Scientist: The target is the phosphohistidine phosphatase SixA from Leptonema illini. Its sequence is: MKLVLMRHAEAVEVPEKGERALTAKGHRDAEKMGRMLRSSGWQWTEVRSSPVLRARQTAEHIAPLLHTQHRIDPLLQPGVTPEQFLGGLDGLVQSSAQLCIFHMPDIAYVASRLLGIESSHLFFSPGSALAVNMASRGGECIQIFQYQPDFIG

The starting design is an 89-residue minibinder: SEEKEYEKRLYKAIKKDDIEELKKLVEEVAKKGITLSEDLKDQLREAAFKKFHEALKTKKNIKAAAELLKAVKKVTDDKQMERDLKKYV

Predicted complex (target, then binder):
């Protein structure tokens, strides 16, 4: 199974009415990342996002480009632990790809657990993604790639 | 209000990337028992992690970054940050 961990794209710095929306750059970067992920040729089963606006908006750009459904997943809200995240992966189809859009620093902690790398060595800029190949249950996860919008001209 | 003034100052300190001002303000918030909004807590967790990551990469300001992470852990109740700290504080 392929799992892609993505930090939501760039959002405004100060919330309005309790929410931070994507910037103009954030909207463009989400679309760029969607096109890059589409170019993988993988079969995408789902785009999951945190329920917060900036993550939902990121997913709204990408799910159509990947020809799959966007599901708002409360599990991915800020503060999710690696244990909670991994517990939510039960029943996933092994031959498919899934995208999860959520937050720093949680995403770095999840990646640390998956790859066995200290979280202090992992950083996700806005809109960046890490793709891993999920081995069989109890096997090692292997990094496939790490990409960010600024590398996609 | 005092809470609103602290939040305004914290957002400004995050934008300026001012580690010492952030540490000072977070410690004051903790001592006064001021409750921060969920969004500000999220941004503080992110900023503290970012500064700690940068400090470890550059080998500069590690102690200051660790102290900020400790202060932010206290006001956000983030148990994951505790593991990163144990080597440096």

What is the site like?

Colleague: It is mostly helices and loops, mixing charged side chains with prolines and aromatic rings. Every structure and outcome here reflects how a prediction model sees the interface, and none is a laboratory measurement.

Scientist: What does R45W do, in the binder's third helix?

Colleague: It makes a much poorer predicted binder. R45 lies against target P105 and forms a salt bridge with target D106, whereas the variant has no reliable placement. Tryptophan removes the positive charge and adds a rigid ring, and either could be responsible.

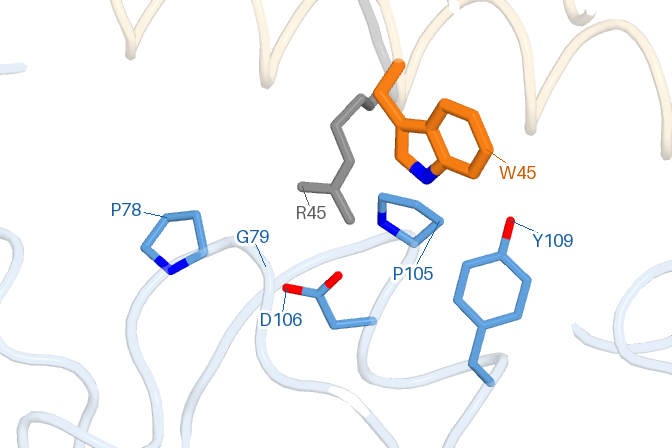
R45W laid onto the earlier pose near target P105 and D106, with the old side chain gray, the new one orange and target residues blue. In every panel, a dashed line is a polar contact in that particular model; the text follows the consensus of the predictions, so the two can differ.

Scientist: And F49Y, a turn along that helix?

Colleague: Predicted binding is about the same. Both rings nestle among target M104, P105, A108, Y109 and S119, and tyrosine adds hydrogen bonds to the target backbone at S119 and L122. These may only repay the cost of taking its hydroxyl out of water. F49 stays.

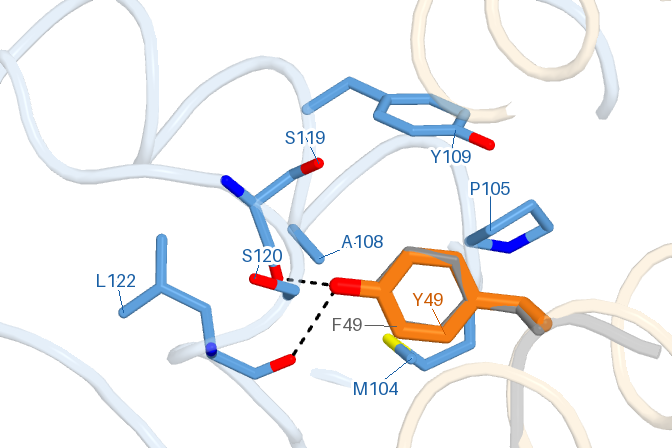
F49Y with target M104, P105, A108, Y109, S119 and L122.

Scientist: What about Q43R, also in helix 3?

Colleague: By the model, it is far less likely to bind. Q43 hydrogen-bonds to the backbone of target E13 and rests against target R20. The variant's position is uncertain, but a longer, positive side chain plausibly fits badly beside that arginine.

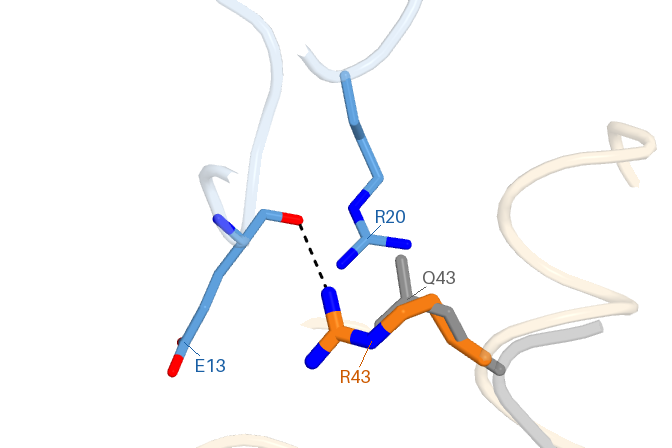
Q43R with target E13 and R20.

Scientist: How does H53I fare, further along the helix?

Colleague: Predicted binding is much weaker. H53 sits against target S120, H121 and F123, and no convincing complex emerges with isoleucine. A branched aliphatic group probably cannot stand in for the flat, polar ring.

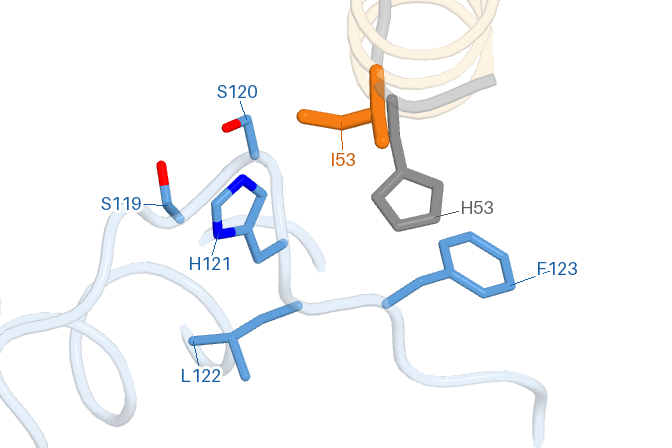
H53I with target S120, H121 and F123.

Scientist: What happens with K15I, in helix 1?

Colleague: That variant is a far poorer predicted binder, with no dependable pose. K15 lies along target E13 and pairs with its charge. Isoleucine has neither the reach nor the charge, which may explain the loss.

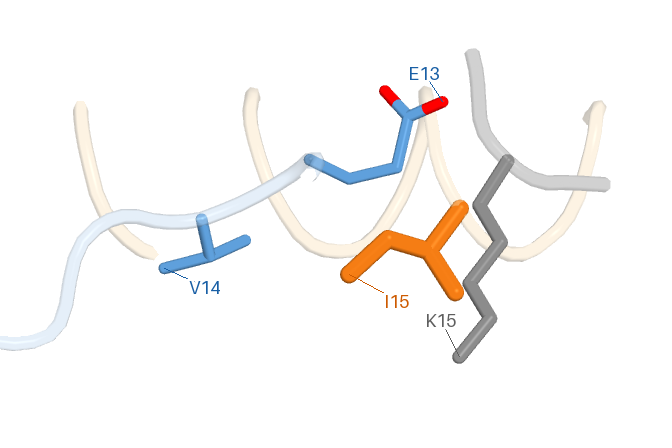
K15I with target E13 and V14.

Scientist: And D39P, early in helix 3?

Colleague: Predicted binding weakens sharply. D39 touches target P15 and R20 and forms salt bridges with R20 and R54, while the proline variant cannot be placed with confidence. Proline offers those arginines no charge and may also disturb the local backbone.

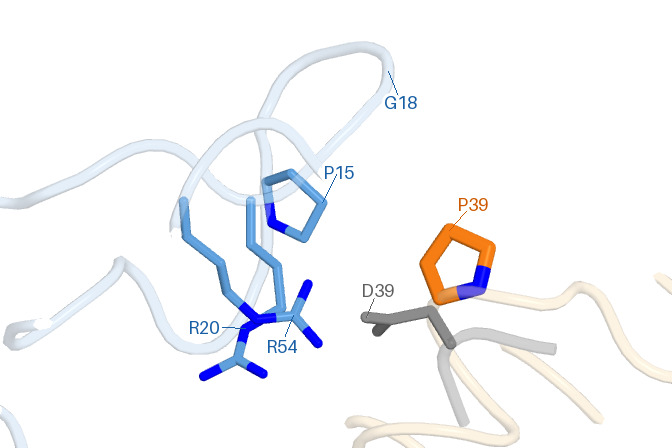
D39P with target P15, R20 and R54.

Scientist: What does K87E do, in helix 5?

Colleague: It is less likely to bind, by the model. K87 forms a salt bridge with target E118. The variant has no settled pose, but reversing the charge presumably turns attraction into repulsion.

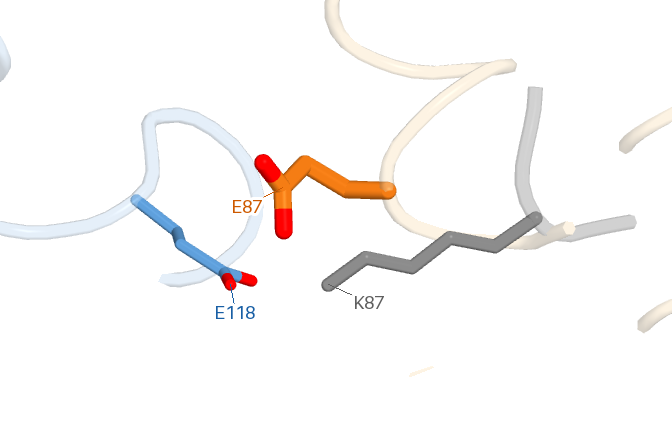
K87E laid onto the earlier pose, with target E118.

Scientist: And K87Y at the same position?

Colleague: This is a much poorer predicted binder, again without a trustworthy pose. Tyrosine cannot replace the salt bridge to target E118, so losing lysine's charge may underlie both results. The contacts don't explain why a neutral ring fares worse than glutamate.

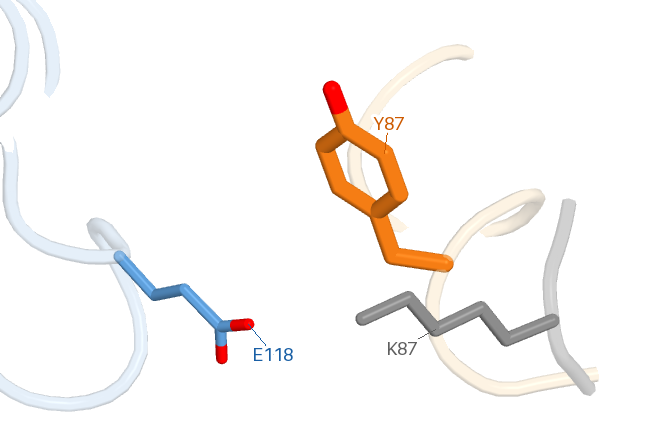
K87Y with target E118.

Scientist: Back in helix 1, what about K15S?

Colleague: Predicted binding is far weaker, and the arrangement is unresolved. Small, polar serine suffers as isoleucine does, suggesting that the trouble is losing lysine's long, charged side chain beside target E13.

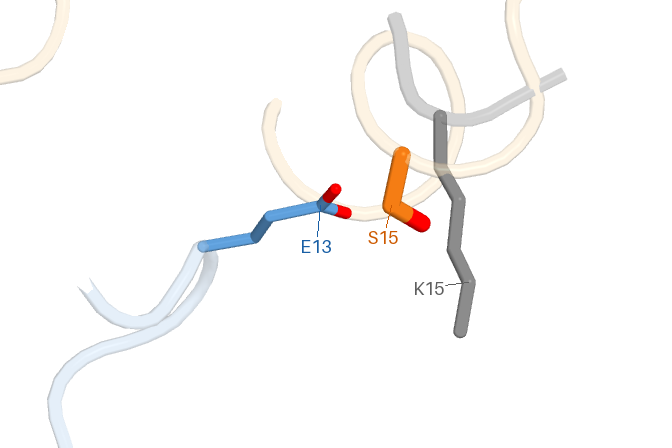
K15S with target E13.

Scientist: How does D39N turn out, in helix 3?

Colleague: The model finds it much less likely to bind and gives it no clear placement. Asparagine keeps roughly aspartate's shape but cannot form salt bridges with target R20 and R54. That points to charge, whose loss could account for the proline result too.

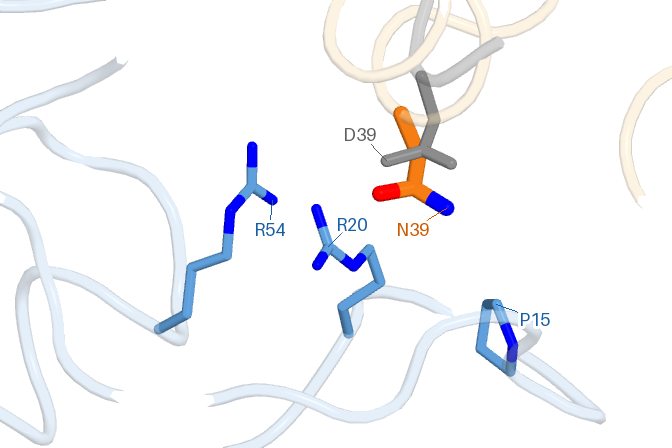
D39N with target P15, R20 and R54.

Scientist: What about Q80I, in helix 5?

Colleague: It is a better predicted binder and becomes the current lead. Q80 touches target P82 and Y109, while isoleucine rests on Y109, whose ring may prefer a nonpolar neighbour. Binder K73 and E82 gain hydrogen bonds to Y109, with E82 also lying against it. Meanwhile, the salt bridges from binder K15 to target E13 and binder D39 to target R54 disappear, as does binder D84's hydrogen bond to target S119. The gain may therefore reflect a wider adjustment.

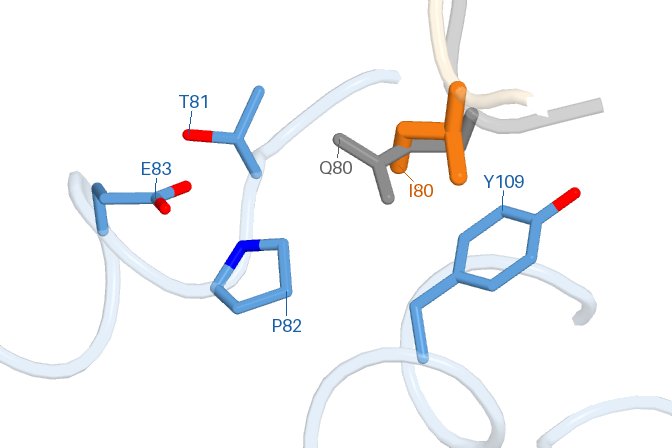
Q80I with target T81, P82, E83 and Y109.

Scientist: What does D39P do on this background?

Colleague: Predicted binding is much weaker than for the current lead. There, D39 still touches target R20 and pairs with its charge, whereas proline leaves no credible pose. The acid seems to matter even without the bridge to target R54.

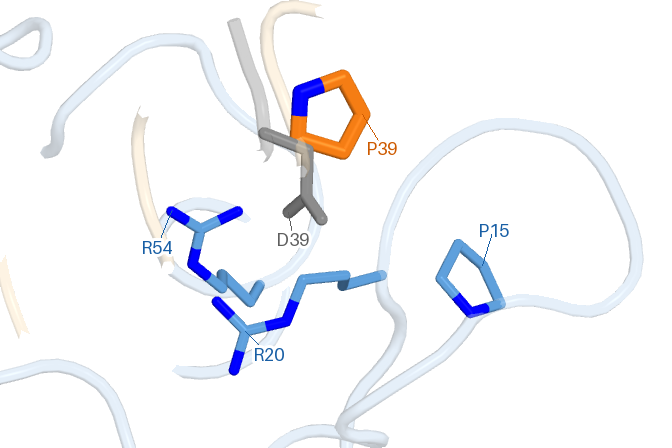
D39P with target P15, R20 and R54.

Scientist: And D84I, in helix 5?

Colleague: By the model, it is more likely to bind, so it joins Q80I in the current lead. Beforehand, D84 hydrogen-bonds to target S120 and H121 but sits near the like charge of target E118. Isoleucine only grazes target Y109, S119 and S120, so relief of repulsion is a likelier explanation than its own packing. Binder F49, D78 and K87 gain contact with target S120, Y109 and E118, respectively. Binder K73 and E82 lose their hydrogen bonds to Y109, and D39 its packing against target R20.

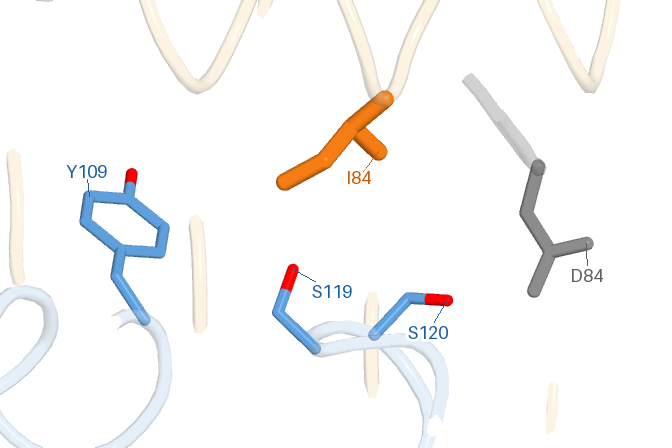
D84I with target Y109, S119 and S120, the old binder laid onto the new pose.

Scientist: How does L56V fare, in helix 3?

Colleague: Predicted binding is stronger, and the mutation is carried forward. Leucine just brushes target S120, and valine just brushes S120 and H121, which hardly explains the gain. The effect may be indirect: binder R83 gains a salt bridge with target E83, and binder I84 and D39 settle against target Y109 and R20, respectively. Binder F49 loses contact with target S120.

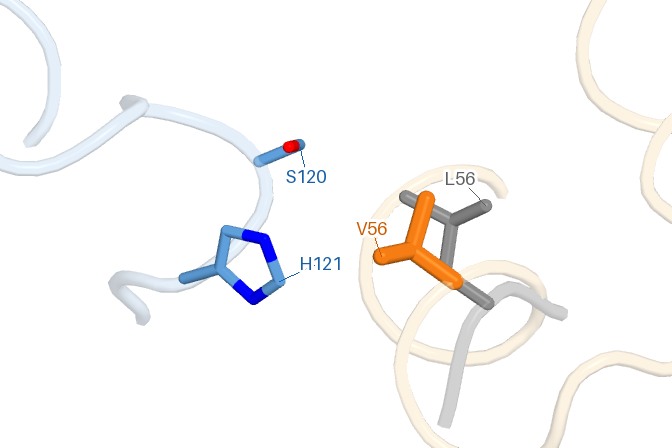
L56V with target S120 and H121.

Scientist: What about Q43F, in the same helix?

Colleague: It is a far poorer predicted binder than the current lead, with no well-defined complex. Phenylalanine's ring cannot reproduce glutamine's hydrogen bond to the backbone of target E13. Since arginine also does badly, this spot beside target R20 seems to favor glutamine's size and bonding geometry.

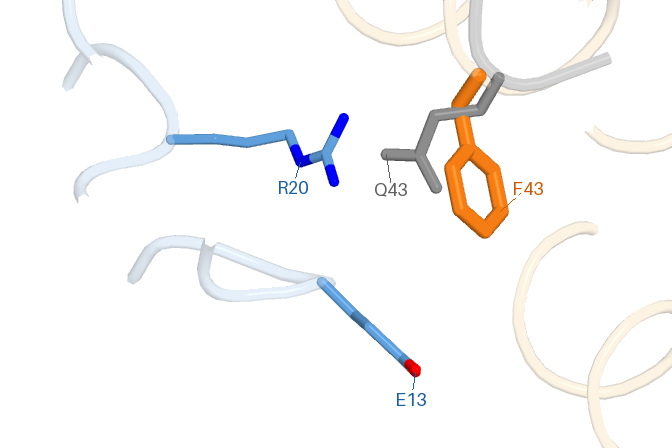
Q43F with target E13 and R20.

Scientist: And D78L, in the loop before helix 5?

Colleague: The model rates it much less likely to bind. D78 touches and hydrogen-bonds to target Y109, while the variant's placement is unreliable. Leucine's side chain cannot make that bond, so the tyrosine apparently benefits from a polar partner as well as nonpolar ones.

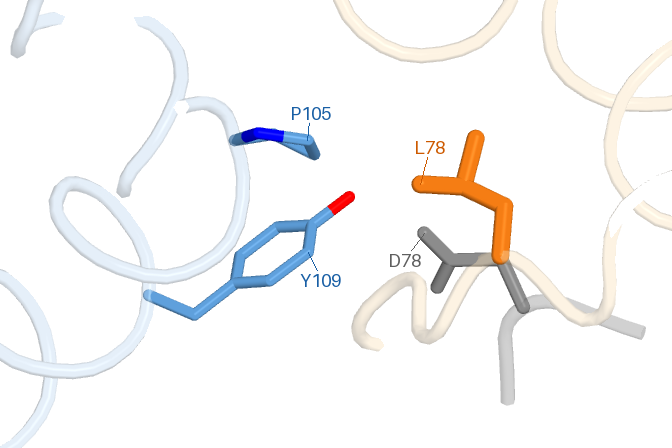
D78L with target P105 and Y109.

Scientist: What does R45I do, in helix 3?

Colleague: Predicted binding becomes far weaker, with no secure pose. Like tryptophan, isoleucine removes the arginine that lies against target P105 and pairs with D106. Hydrophobic residues of quite different sizes both do badly, which implicates the lost salt bridge more than bulk.

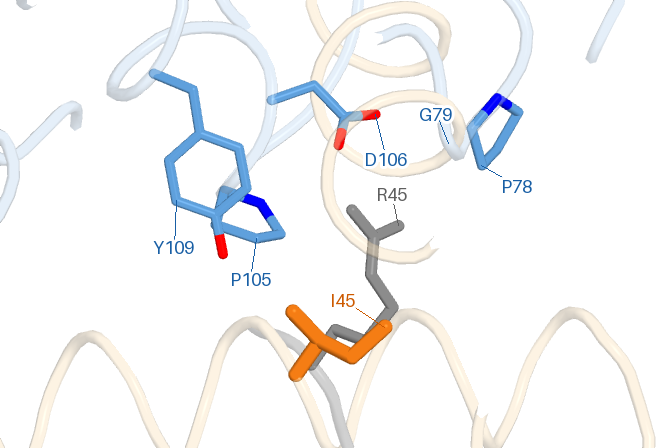
R45I laid onto the earlier pose, with target P105 and D106.

Scientist: And I80T, in helix 5?

Colleague: It makes a much poorer predicted binder. In the current lead, I80 lies against target T81, P82 and Y109, and threonine trades P82 for G79. Binder D78 loses its hold on target Y109, and binder R83 its salt bridge with target E83. The smaller, more polar residue may seat this region less well.

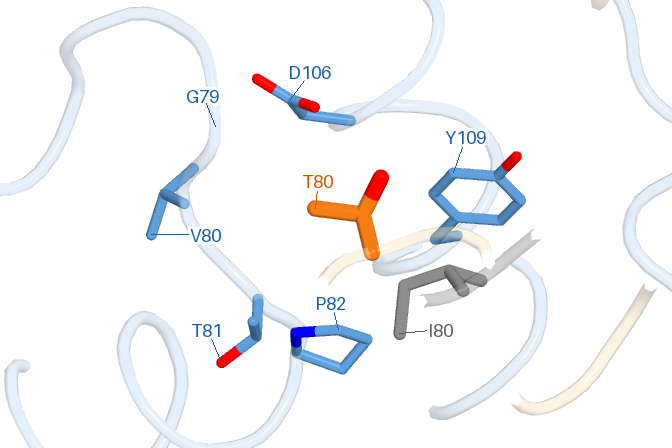
I80T with target G79, T81, P82 and Y109.

Scientist: Which design is best overall?

Colleague: The one carrying L56V/Q80I/D84I, a far better predicted binder than the start, with a confidently modelled interface. Its sequence is: SEEKEYEKRLYKAIKKDDIEELKKLVEEVAKKGITLSEDLKDQLREAAFKKFHEAVKTKKNIKAAAELLKAVKKVTDDKIMERILKKYV

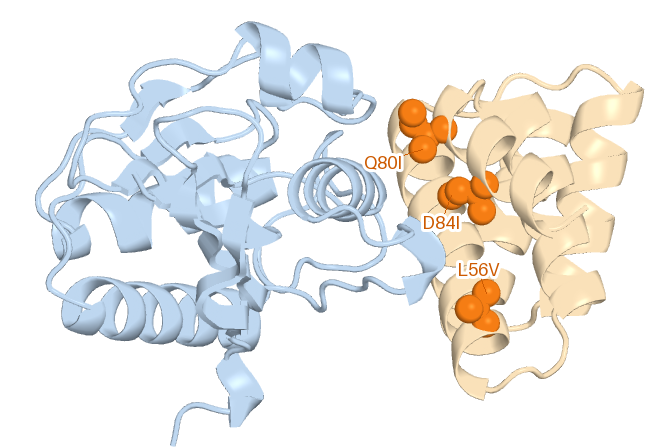
The whole final complex, with the target pale blue, the binder pale orange and the side chains of L56V/Q80I/D84I as orange spheres.

Scientist: What does this target want from a binder?

Colleague: The predictions favor a third helix that matches the target's charges, with acidic D39 facing target R20 and R54, and basic R45 facing target D106. Binder D42 and E46 also pair with target R54 and R7, respectively, though no variant tests them. The same helix does well with glutamine at 43 for the backbone of target E13, histidine at 53 beside target H121 and F123, and phenylalanine or tyrosine at 49 on the patch around target M104.

Around target Y109, the predictions favor isoleucine at binder positions 80 and 84, alongside a hydrogen-bonding aspartate at 78. At the edges, they prefer valine to leucine at 56, and lysine at 15 and 87 near target E13 and E118.

They argue against acids at binder positions 84 and 87, a small polar residue at 80, and larger side chains at 43. Above all, they disfavor giving up a well-matched charge, even for a similar shape. Hydrophobic replacements improve predicted binding where the original polar residue only packs or sits near a like charge, and weaken it where they remove a salt bridge made by that residue.